# Nanobody mutations against a biotin carboxylase N-terminal domain

The target is a biotin carboxylase N-terminal domain-containing protein from Enterobacteriaceae.

Target sequence: MKFSKILVANRGEIAVRVMQTAKAMGYQTVAVYSDADRNARHVQEADEAVYIGASKVSESYLSIAKIIEACKKTGADAVHPGYGFLSENTVFAQACIANQITFI

Starting nanobody and first reference, numbered sequentially: QVQLQESGGGLVQAGGSLRLSCAASGSINSDYGVGWYRQAPGKEREQVAGILGDSFTKYADSVKGRFTISRDNDTVYLQMNSLKPEDTAVYYCAAMDYFGSPGIPRERYWGQGTQVTVSS

The predicted pose of the binder on its target:
Amino acid sequence: MKFSKILVANRGEIAVRVMQTAKAMGYQTVAVYSDADRNARHVQEADEAVYIGASKVSESYLSIAKIIEACKKTGADAVHPGYGFLSENTVFAQACIANQITFI
Amino acid sequence: QVQLQESGGGLVQAGGSLRLSCAASGSINSDYGVGWYRQAPGKEREQVAGILGDSFTKYADSVKGRFTISRDNDTVYLQMNSLKPEDTAVYYCAAMDYFGSPGIPRERYWGQGTQVTVSS
């Protein structure tokens, strides 16, 4: 059975706000986190959470490969990047399309 | 405050089609998640469809294959095909933004509803 599931490729207040809206509209949510964010609020509020790497954003929140793998691991069919990080990255958007993940 | 208005409801024979629209006093852009809900007499309100962004849709099992949610920048639609008497209800749209706007409480905003009646 397939659930309508969205991964939020961000952290902190940005991620919490996106997750709250997704949940209010009936979607399941996936958080991602680095070593710096393991116990962050956005991780605790999501339905699922996936570790994506070191505290350095280049090794975690900015890693297209790790975000795509987190989607595959959890069955998320969409990603919402929030703002900042990969939100305006066309390579990331193209990678999502290539992997049949809706980029929001 | 965001104010939503549904339109397009009415009386239709079973097997027919209707298209509902949801418009806001402000803009409902892709920064809002949007859902369509319905409530029949004596029943609890249920979600029939949702959309995040421009195209990430979901549907209740009871309407899957018959209803299509879509959005055209500032307007969200519910195309309802192959209507059945059990689809009779008041239909509501609801919207909630992802980030918030100054002076607007961040909450799920509801329309006043539009009646859909499907005769056998």

Every structure and outcome here is a computed prediction rather than a laboratory measurement.

## The CDR2 contact patch

Problem 1. What happens when the binder's serine 30 to glycine (CDR1) is combined with phenylalanine 56 to asparagine (CDR2)?

Solution. A large loss of affinity is predicted, with no reliable binding pose. Ser30 has no lasting target contact, but Phe56 lies against target Ile6, Tyr27, Ala78 and Ile104. Small, polar asparagine probably leaves this hydrophobic patch uncovered.

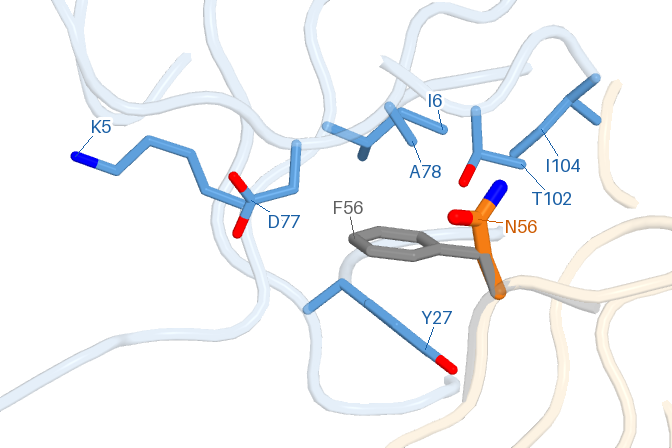
Phenylalanine 56 to asparagine, overlaid on the reference pose near target Ile6 and Tyr27 (old side chain gray, new orange, target blue). Here and below, any dashes link polar atoms that lie close in one sampled model; the discussion ignores those that don't recur across predictions.

Problem 2. How does phenylalanine 56 to asparagine fare alongside glycine 33 to alanine (CDR1) and glycine 103 to leucine (CDR3)?

Solution. It is expected to hurt badly, again leaving the pose uncertain. Gly33 only grazes target Thr21 and Met25, and Gly103 makes no steady contact. The ring missing from both mutants is the likeliest cause, though neither isolates it.

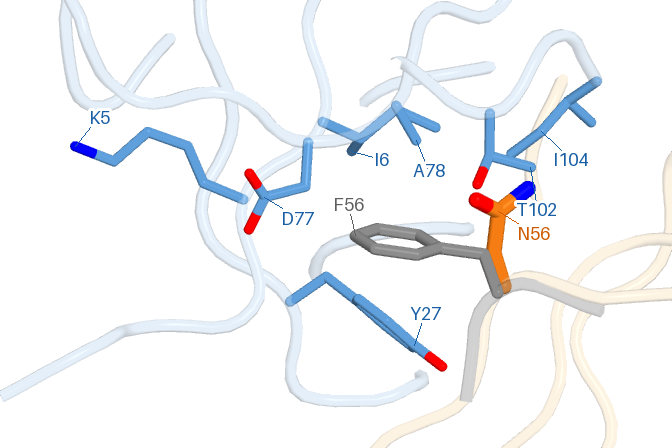
Phenylalanine 56 to asparagine, overlaid on the reference pose near target Ala78 and Ile104.

## The loops along the target helix

Problem 3. In CDR3, what follows from phenylalanine 99 to leucine and arginine 106 to serine?

Solution. The pair is computed to be strongly unfavorable, and no dependable complex emerges. Phe99 rests on target Val18, His80, Gly82 and Tyr83, while Arg106 hydrogen-bonds to target Gln20, Thr21 and the Arg17 backbone. Leucine stays hydrophobic, but serine is probably too short for that network.

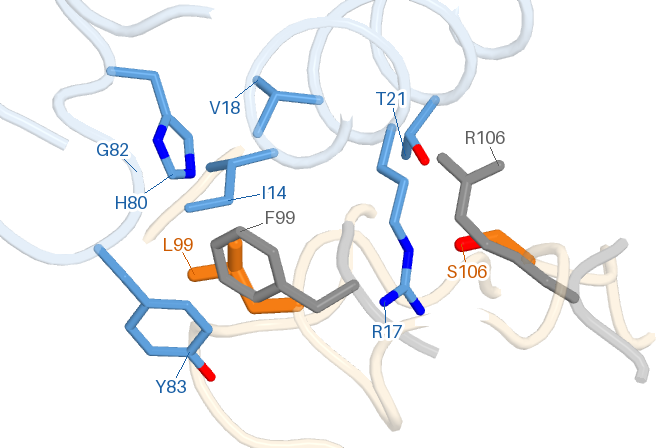
Phenylalanine 99 to leucine and arginine 106 to serine, with target Arg17, Thr21 and His80.

Problem 4. What is the effect of glycine 50 to tyrosine (CDR2) and tyrosine 98 to aspartate (CDR3)?

Solution. They are expected to reduce affinity sharply, and the binder finds no settled position. Gly50 bonds to target Tyr27 through its backbone, where a ring may not fit. Tyr98 covers target Val18, Thr21 and His80, where a charge could be costly to bury.

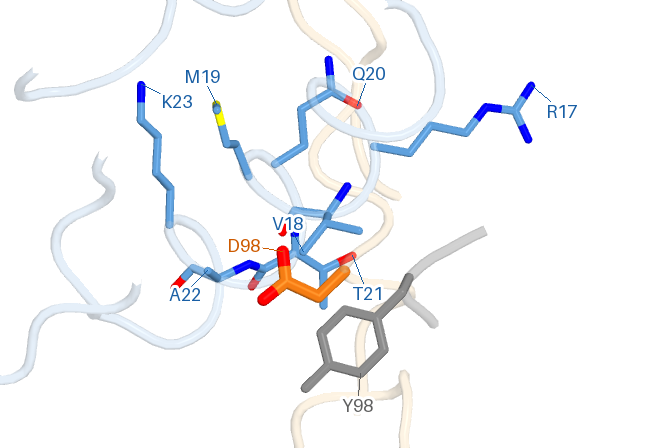
Tyrosine 98 to aspartate, overlaid on the reference pose near target Val18 and Thr21.

Problem 5. How do phenylalanine 56 to leucine, lysine 58 to histidine (CDR2) and aspartate 97 to asparagine (CDR3) act together?

Solution. The result is a large predicted loss, without a trustworthy pose. Leucine offers less surface than Phe56, and histidine may miss Lys58's hydrogen bond to the target Gly26 backbone. Asp97 bonds to target Thr21 through its backbone, which asparagine could also do.

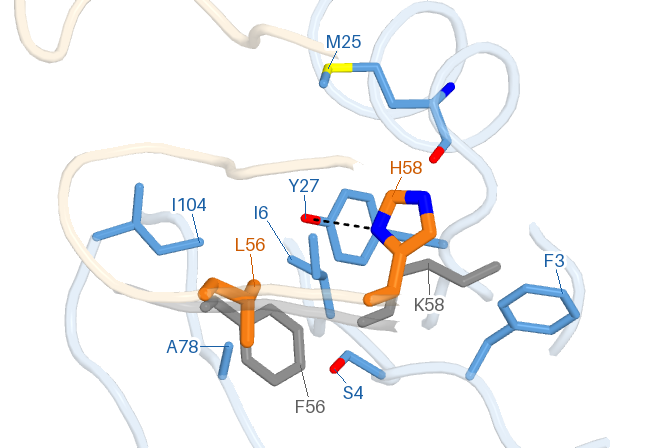
Phenylalanine 56 to leucine and lysine 58 to histidine, with target Ser4, Ile6 and Tyr27.

Problem 6. What comes of valine 34 to serine (CDR1), leucine 52 to methionine (CDR2) and alanine 95 to isoleucine (CDR3)?

Solution. Affinity is expected to fall steeply, and the placement becomes unreliable. Leu52 nestles against target Ile6, Ala22, Met25 and Tyr27, which flexible methionine may fit less well. Val34 and Ala95 merely brush target Met25, so changing them might instead disturb the nanobody's own packing.

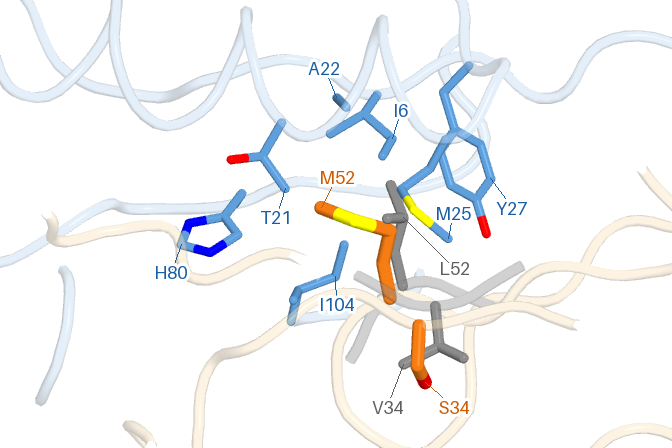
Leucine 52 to methionine and valine 34 to serine, with target Ile6, Met25 and Tyr27.

Problem 7. What happens when phenylalanine 56 to asparagine joins tyrosine 98 to tryptophan and isoleucine 104 to arginine (CDR3)?

Solution. The combination is expected to enhance affinity and becomes the reference. Trp98 keeps tyrosine's packing partners and also reaches target Ala22, Ile6 and Ile104, the last two previously covered by Phe56. Asn56 instead hydrogen-bonds to target Asp77 and Thr102. Binder position 104 has no stable contact before or after.

Tryptophan plausibly takes over the hydrophobic work, freeing position 56 to be polar, which would explain asparagine's earlier losses alongside Tyr98.

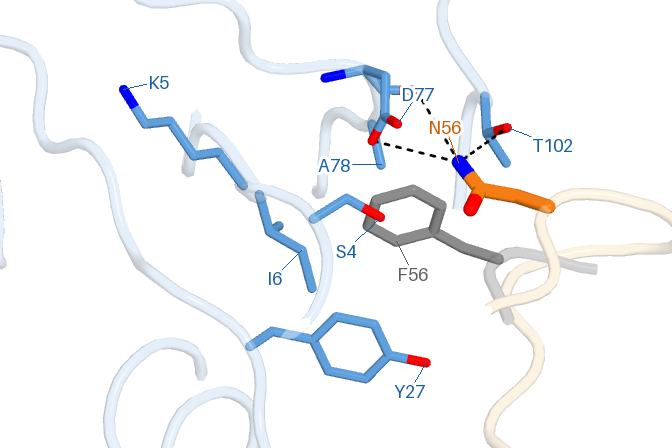
Phenylalanine 56 to asparagine, with target Tyr27, Asp77 and Thr102.

Problem 8. On this reference, what do leucine 52 to isoleucine and glycine 100 to glutamate (CDR3) do?

Solution. They are computed to be very unfavorable, with no convincing pose. Leu52 now contacts target Ile6, Tyr27 and Ile104, and isoleucine's branching near the backbone may spoil that fit. Gly100 only skims target Arg17, but glutamate could restrict the loop despite its complementary charge.

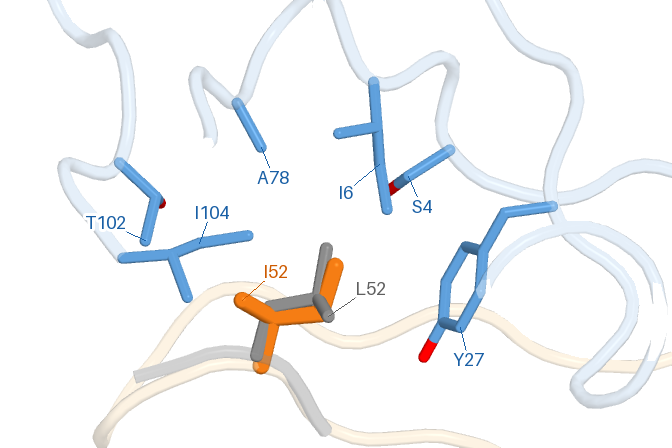
Leucine 52 to isoleucine, with target Ile6, Tyr27 and Ile104.

Problem 9. How does aspartate 97 to glutamate fare with phenylalanine 99 to leucine?

Solution. A gain is predicted, and both mutations enter the reference. Glu97 retains the backbone bond to target Thr21. Leu99 packs against the same residues as phenylalanine and adds a backbone bond to target Arg17. Trp98 loses its backbone bond to target Thr21, but a potentially repulsive approach between binder Arg106 and target Arg17 disappears. Leucine's acceptability here points to Ser106 as the trouble in mutant 3.

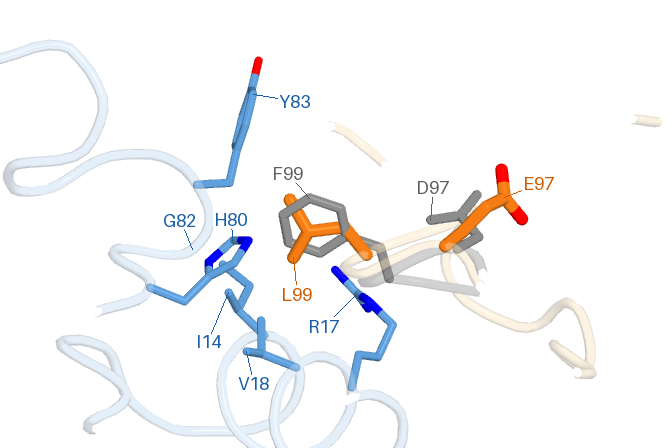
Phenylalanine 99 to leucine and aspartate 97 to glutamate, with target Arg17, Val18 and Tyr83.

Problem 10. What results from leucine 52 to valine and proline 102 to glutamate (CDR3)?

Solution. This mutant is expected to reduce affinity. Shorter Val52 keeps target Tyr27 and Ile104 but misses Ile6, and Trp98 slips off target Val18. Glu102, like proline, hardly meets target Arg17, so looser hydrophobic packing seems the better explanation.

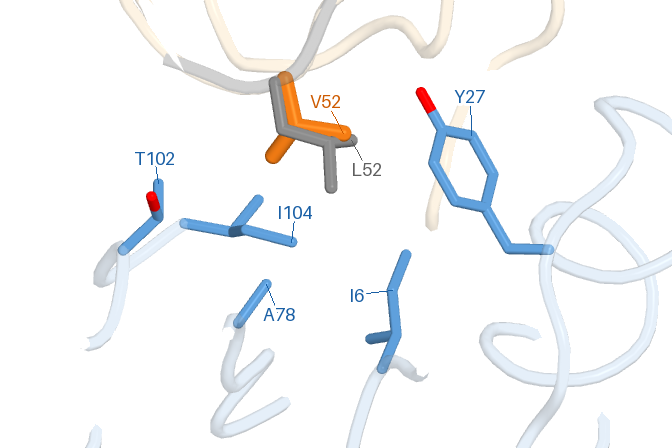
Leucine 52 to valine, with target Ile6, Tyr27 and Ile104.

Problem 11. Within CDR3, what is the effect of methionine 96 to glutamine and tryptophan 98 to phenylalanine?

Solution. The pair brings a predicted loss. Phe98 touches the same target residues as tryptophan, though with a smaller ring. Polar Gln96 keeps target Thr21 but gives up Ala24 and Met25, and binder Arg108 also leaves Met25. New hydrogen bonds to target His80 and Arg17 apparently do not compensate.

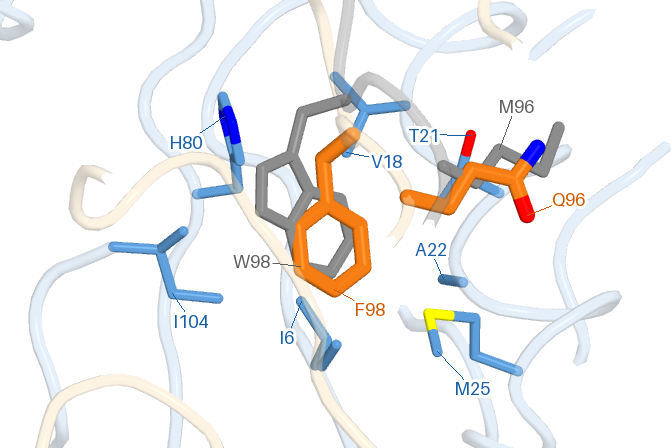
Tryptophan 98 to phenylalanine and methionine 96 to glutamine, with target Thr21, Met25 and His80.

## Between the target's helix and strands

Problem 12. What follows from asparagine 56 to phenylalanine, glutamate 97 to glycine and tryptophan 98 to tyrosine?

Solution. They are expected to hurt considerably. Phe56 regains packing on target Tyr27 and Ala78 but forfeits the bonds to Asp77 and Thr102. Tyr98 packs against only target Thr21 and His80, so neither ring covers Ile6 or Ile104, a likely cost. Gly97 preserves its backbone bond.

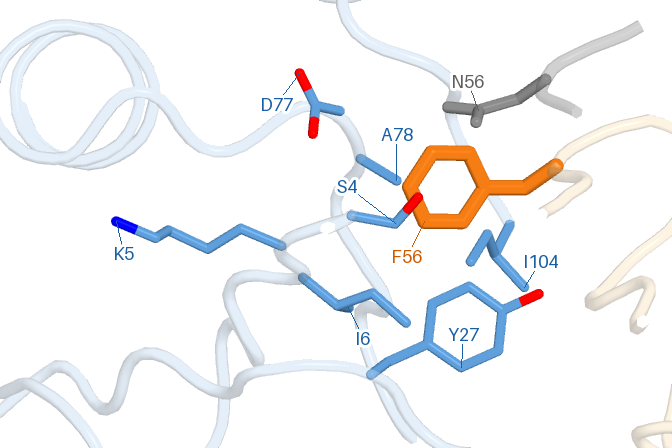
Asparagine 56 to phenylalanine, with target Tyr27, Asp77 and Ala78.

Problem 13. With Trp98 retained, how do asparagine 56 to phenylalanine and glutamate 97 to phenylalanine fare?

Solution. A large loss is predicted. Phe56 again trades hydrogen bonds for packing, and Phe97 loses the backbone bond to target Thr21. Trp98 leaves target Ile6 and Leu99 leaves target His80, suggesting that the added bulk unseats CDR3.

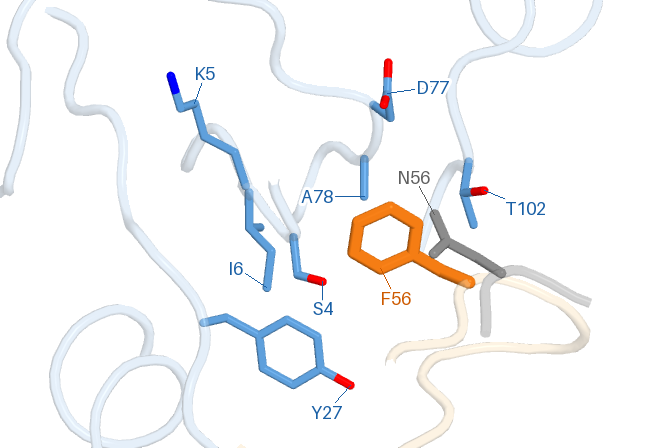
Asparagine 56 to phenylalanine, with target Tyr27, Asp77 and Thr102.

Problem 14. In CDR2, what do glycine 50 to phenylalanine and leucine 52 to phenylalanine do?

Solution. The rings are computed to be highly unfavorable, leaving no credible pose. Gly50 lightly touches target Phe3 and Tyr27, and Leu52 already fits against target Ile6, Tyr27 and Ile104. Crowding is plausible, as with Tyr50 earlier.

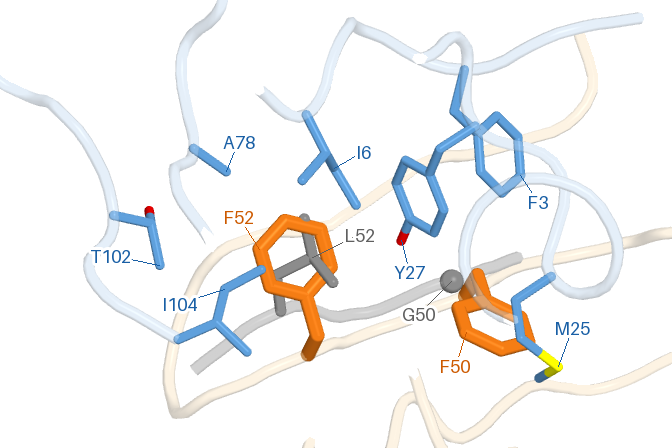
Leucine 52 to phenylalanine and glycine 50 to phenylalanine, overlaid on the reference pose near target Phe3 and Tyr27.

Problem 15. What happens with asparagine 56 to phenylalanine and tryptophan 98 to leucine?

Solution. Affinity is expected to drop markedly. Phe56 recovers its original contacts, including target Ile6 and Ile104, while Leu52 loses those two. Leu98 makes a backbone bond to target Val18 but packs only on Thr21. Covering the patch from position 56 apparently cannot replace tryptophan's broad reach and asparagine's bonds.

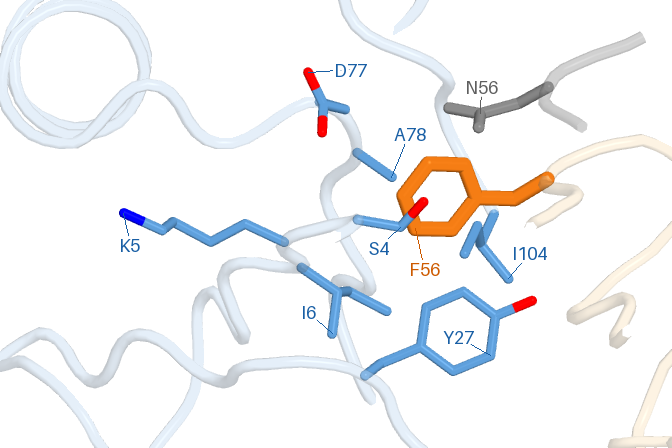
Asparagine 56 to phenylalanine, with target Ile6, Tyr27 and Ile104.

Problem 16. How do isoleucine 51 to tyrosine (CDR2), asparagine 56 to isoleucine and arginine 106 to asparagine combine?

Solution. Together they give a large predicted loss. Tyr51 loses the backbone bond to target Tyr27. Ile56 touches target Asp77 and Thr102, but its side chain cannot hydrogen-bond. Asn106 bonds to target Arg17 and Thr21 but not Gln20, and binder Arg108 releases target Ala24 and Met25. The damage is probably shared.

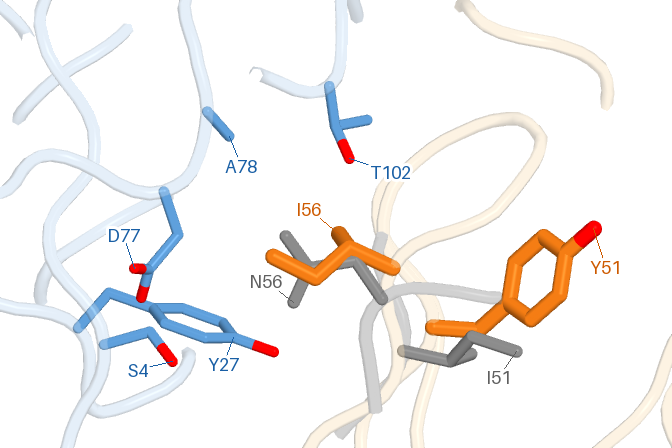
Asparagine 56 to isoleucine and isoleucine 51 to tyrosine, with target Tyr27, Asp77 and Thr102.

## The edges of the interface

Problem 17. What is the effect of glycine 33 to alanine with proline 105 to arginine (CDR3)?

Solution. The pair is expected to help and is carried forward. Alanine's methyl group turns a glancing contact with target Met25 into packing. Arg105, like proline, has no persistent contact, but may reshape the loop: binder Ser101 gains a backbone bond to target Arg17, although Arg106 again approaches that like charge. Either mutation could be responsible.

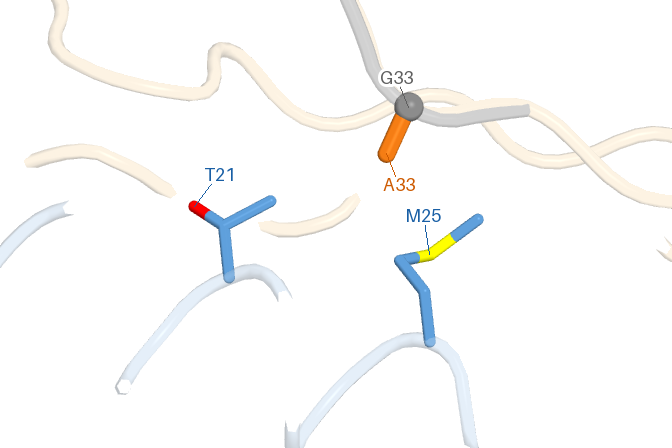
Glycine 33 to alanine, with target Thr21 and Met25.

Problem 18. What comes of asparagine 56 to arginine, glycine 100 to arginine and arginine 106 to proline?

Solution. They are expected to reduce affinity severely, with no dependable pose. Long arginine probably cannot reproduce Asn56's bonds to target Ser4, Asp77 and Thr102. Arg100 would put positive charge near target Arg17, and proline cannot donate Arg106's hydrogen bonds.

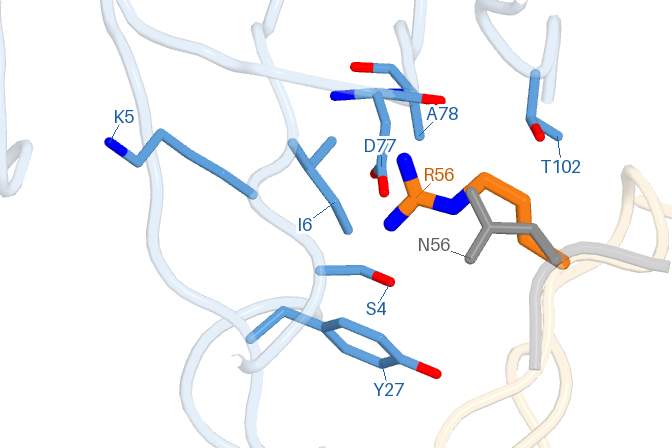
Asparagine 56 to arginine, overlaid on the reference pose near target Ser4, Asp77 and Thr102.

## The whole interface

The best design is mutant 17, which also carries the mutations of mutants 7 and 9. Its modelled interface is confident, and its predicted gain over the start is large.

Final sequence: QVQLQESGGGLVQAGGSLRLSCAASGSINSDYAVGWYRQAPGKEREQVAGILGDSNTKYADSVKGRFTISRDNDTVYLQMNSLKPEDTAVYYCAAMEWLGSPGRRRERYWGQGTQVTVSS

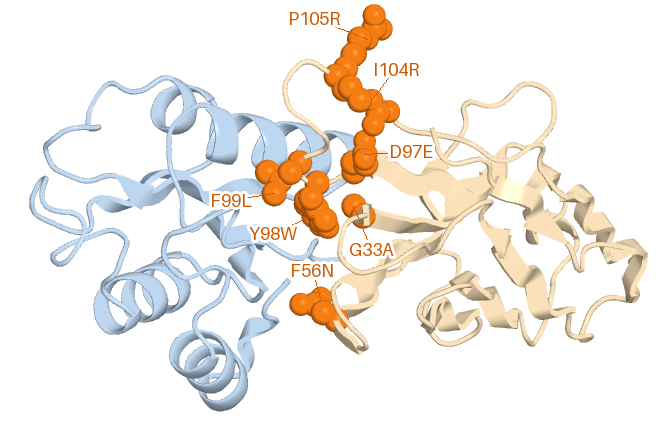
The final complex, with the target pale blue, the binder pale orange and side chains that differ from the start as orange spheres.

The predictions favor a hydrophobic center in the binder. Trp98 spans target Ile6, Val18, Thr21, Ala22, His80 and Ile104, Leu52 covers target Ile6, Tyr27 and Ile104, and Leu99 lies by target His80 and Tyr83. Met96 and the small Ala33 suit target Met25.

Around this center they favor hydrogen bonding: Asn56 to target Ser4, Asp77 and Thr102, provided Trp98 is present; Lys58 to the target Gly26 backbone; and Arg106 and Arg108 along the helix. The backbones of Ile51, Glu97, Leu99 and Ser101 add further bonds.

Because the mutations came in groups, individual blame is uncertain. Still, the predictions argue against rings at binder positions 50 to 52 or 97, smaller residues at 98, a polar residue at 96, charges at 100, and replacing Leu52 or Arg106.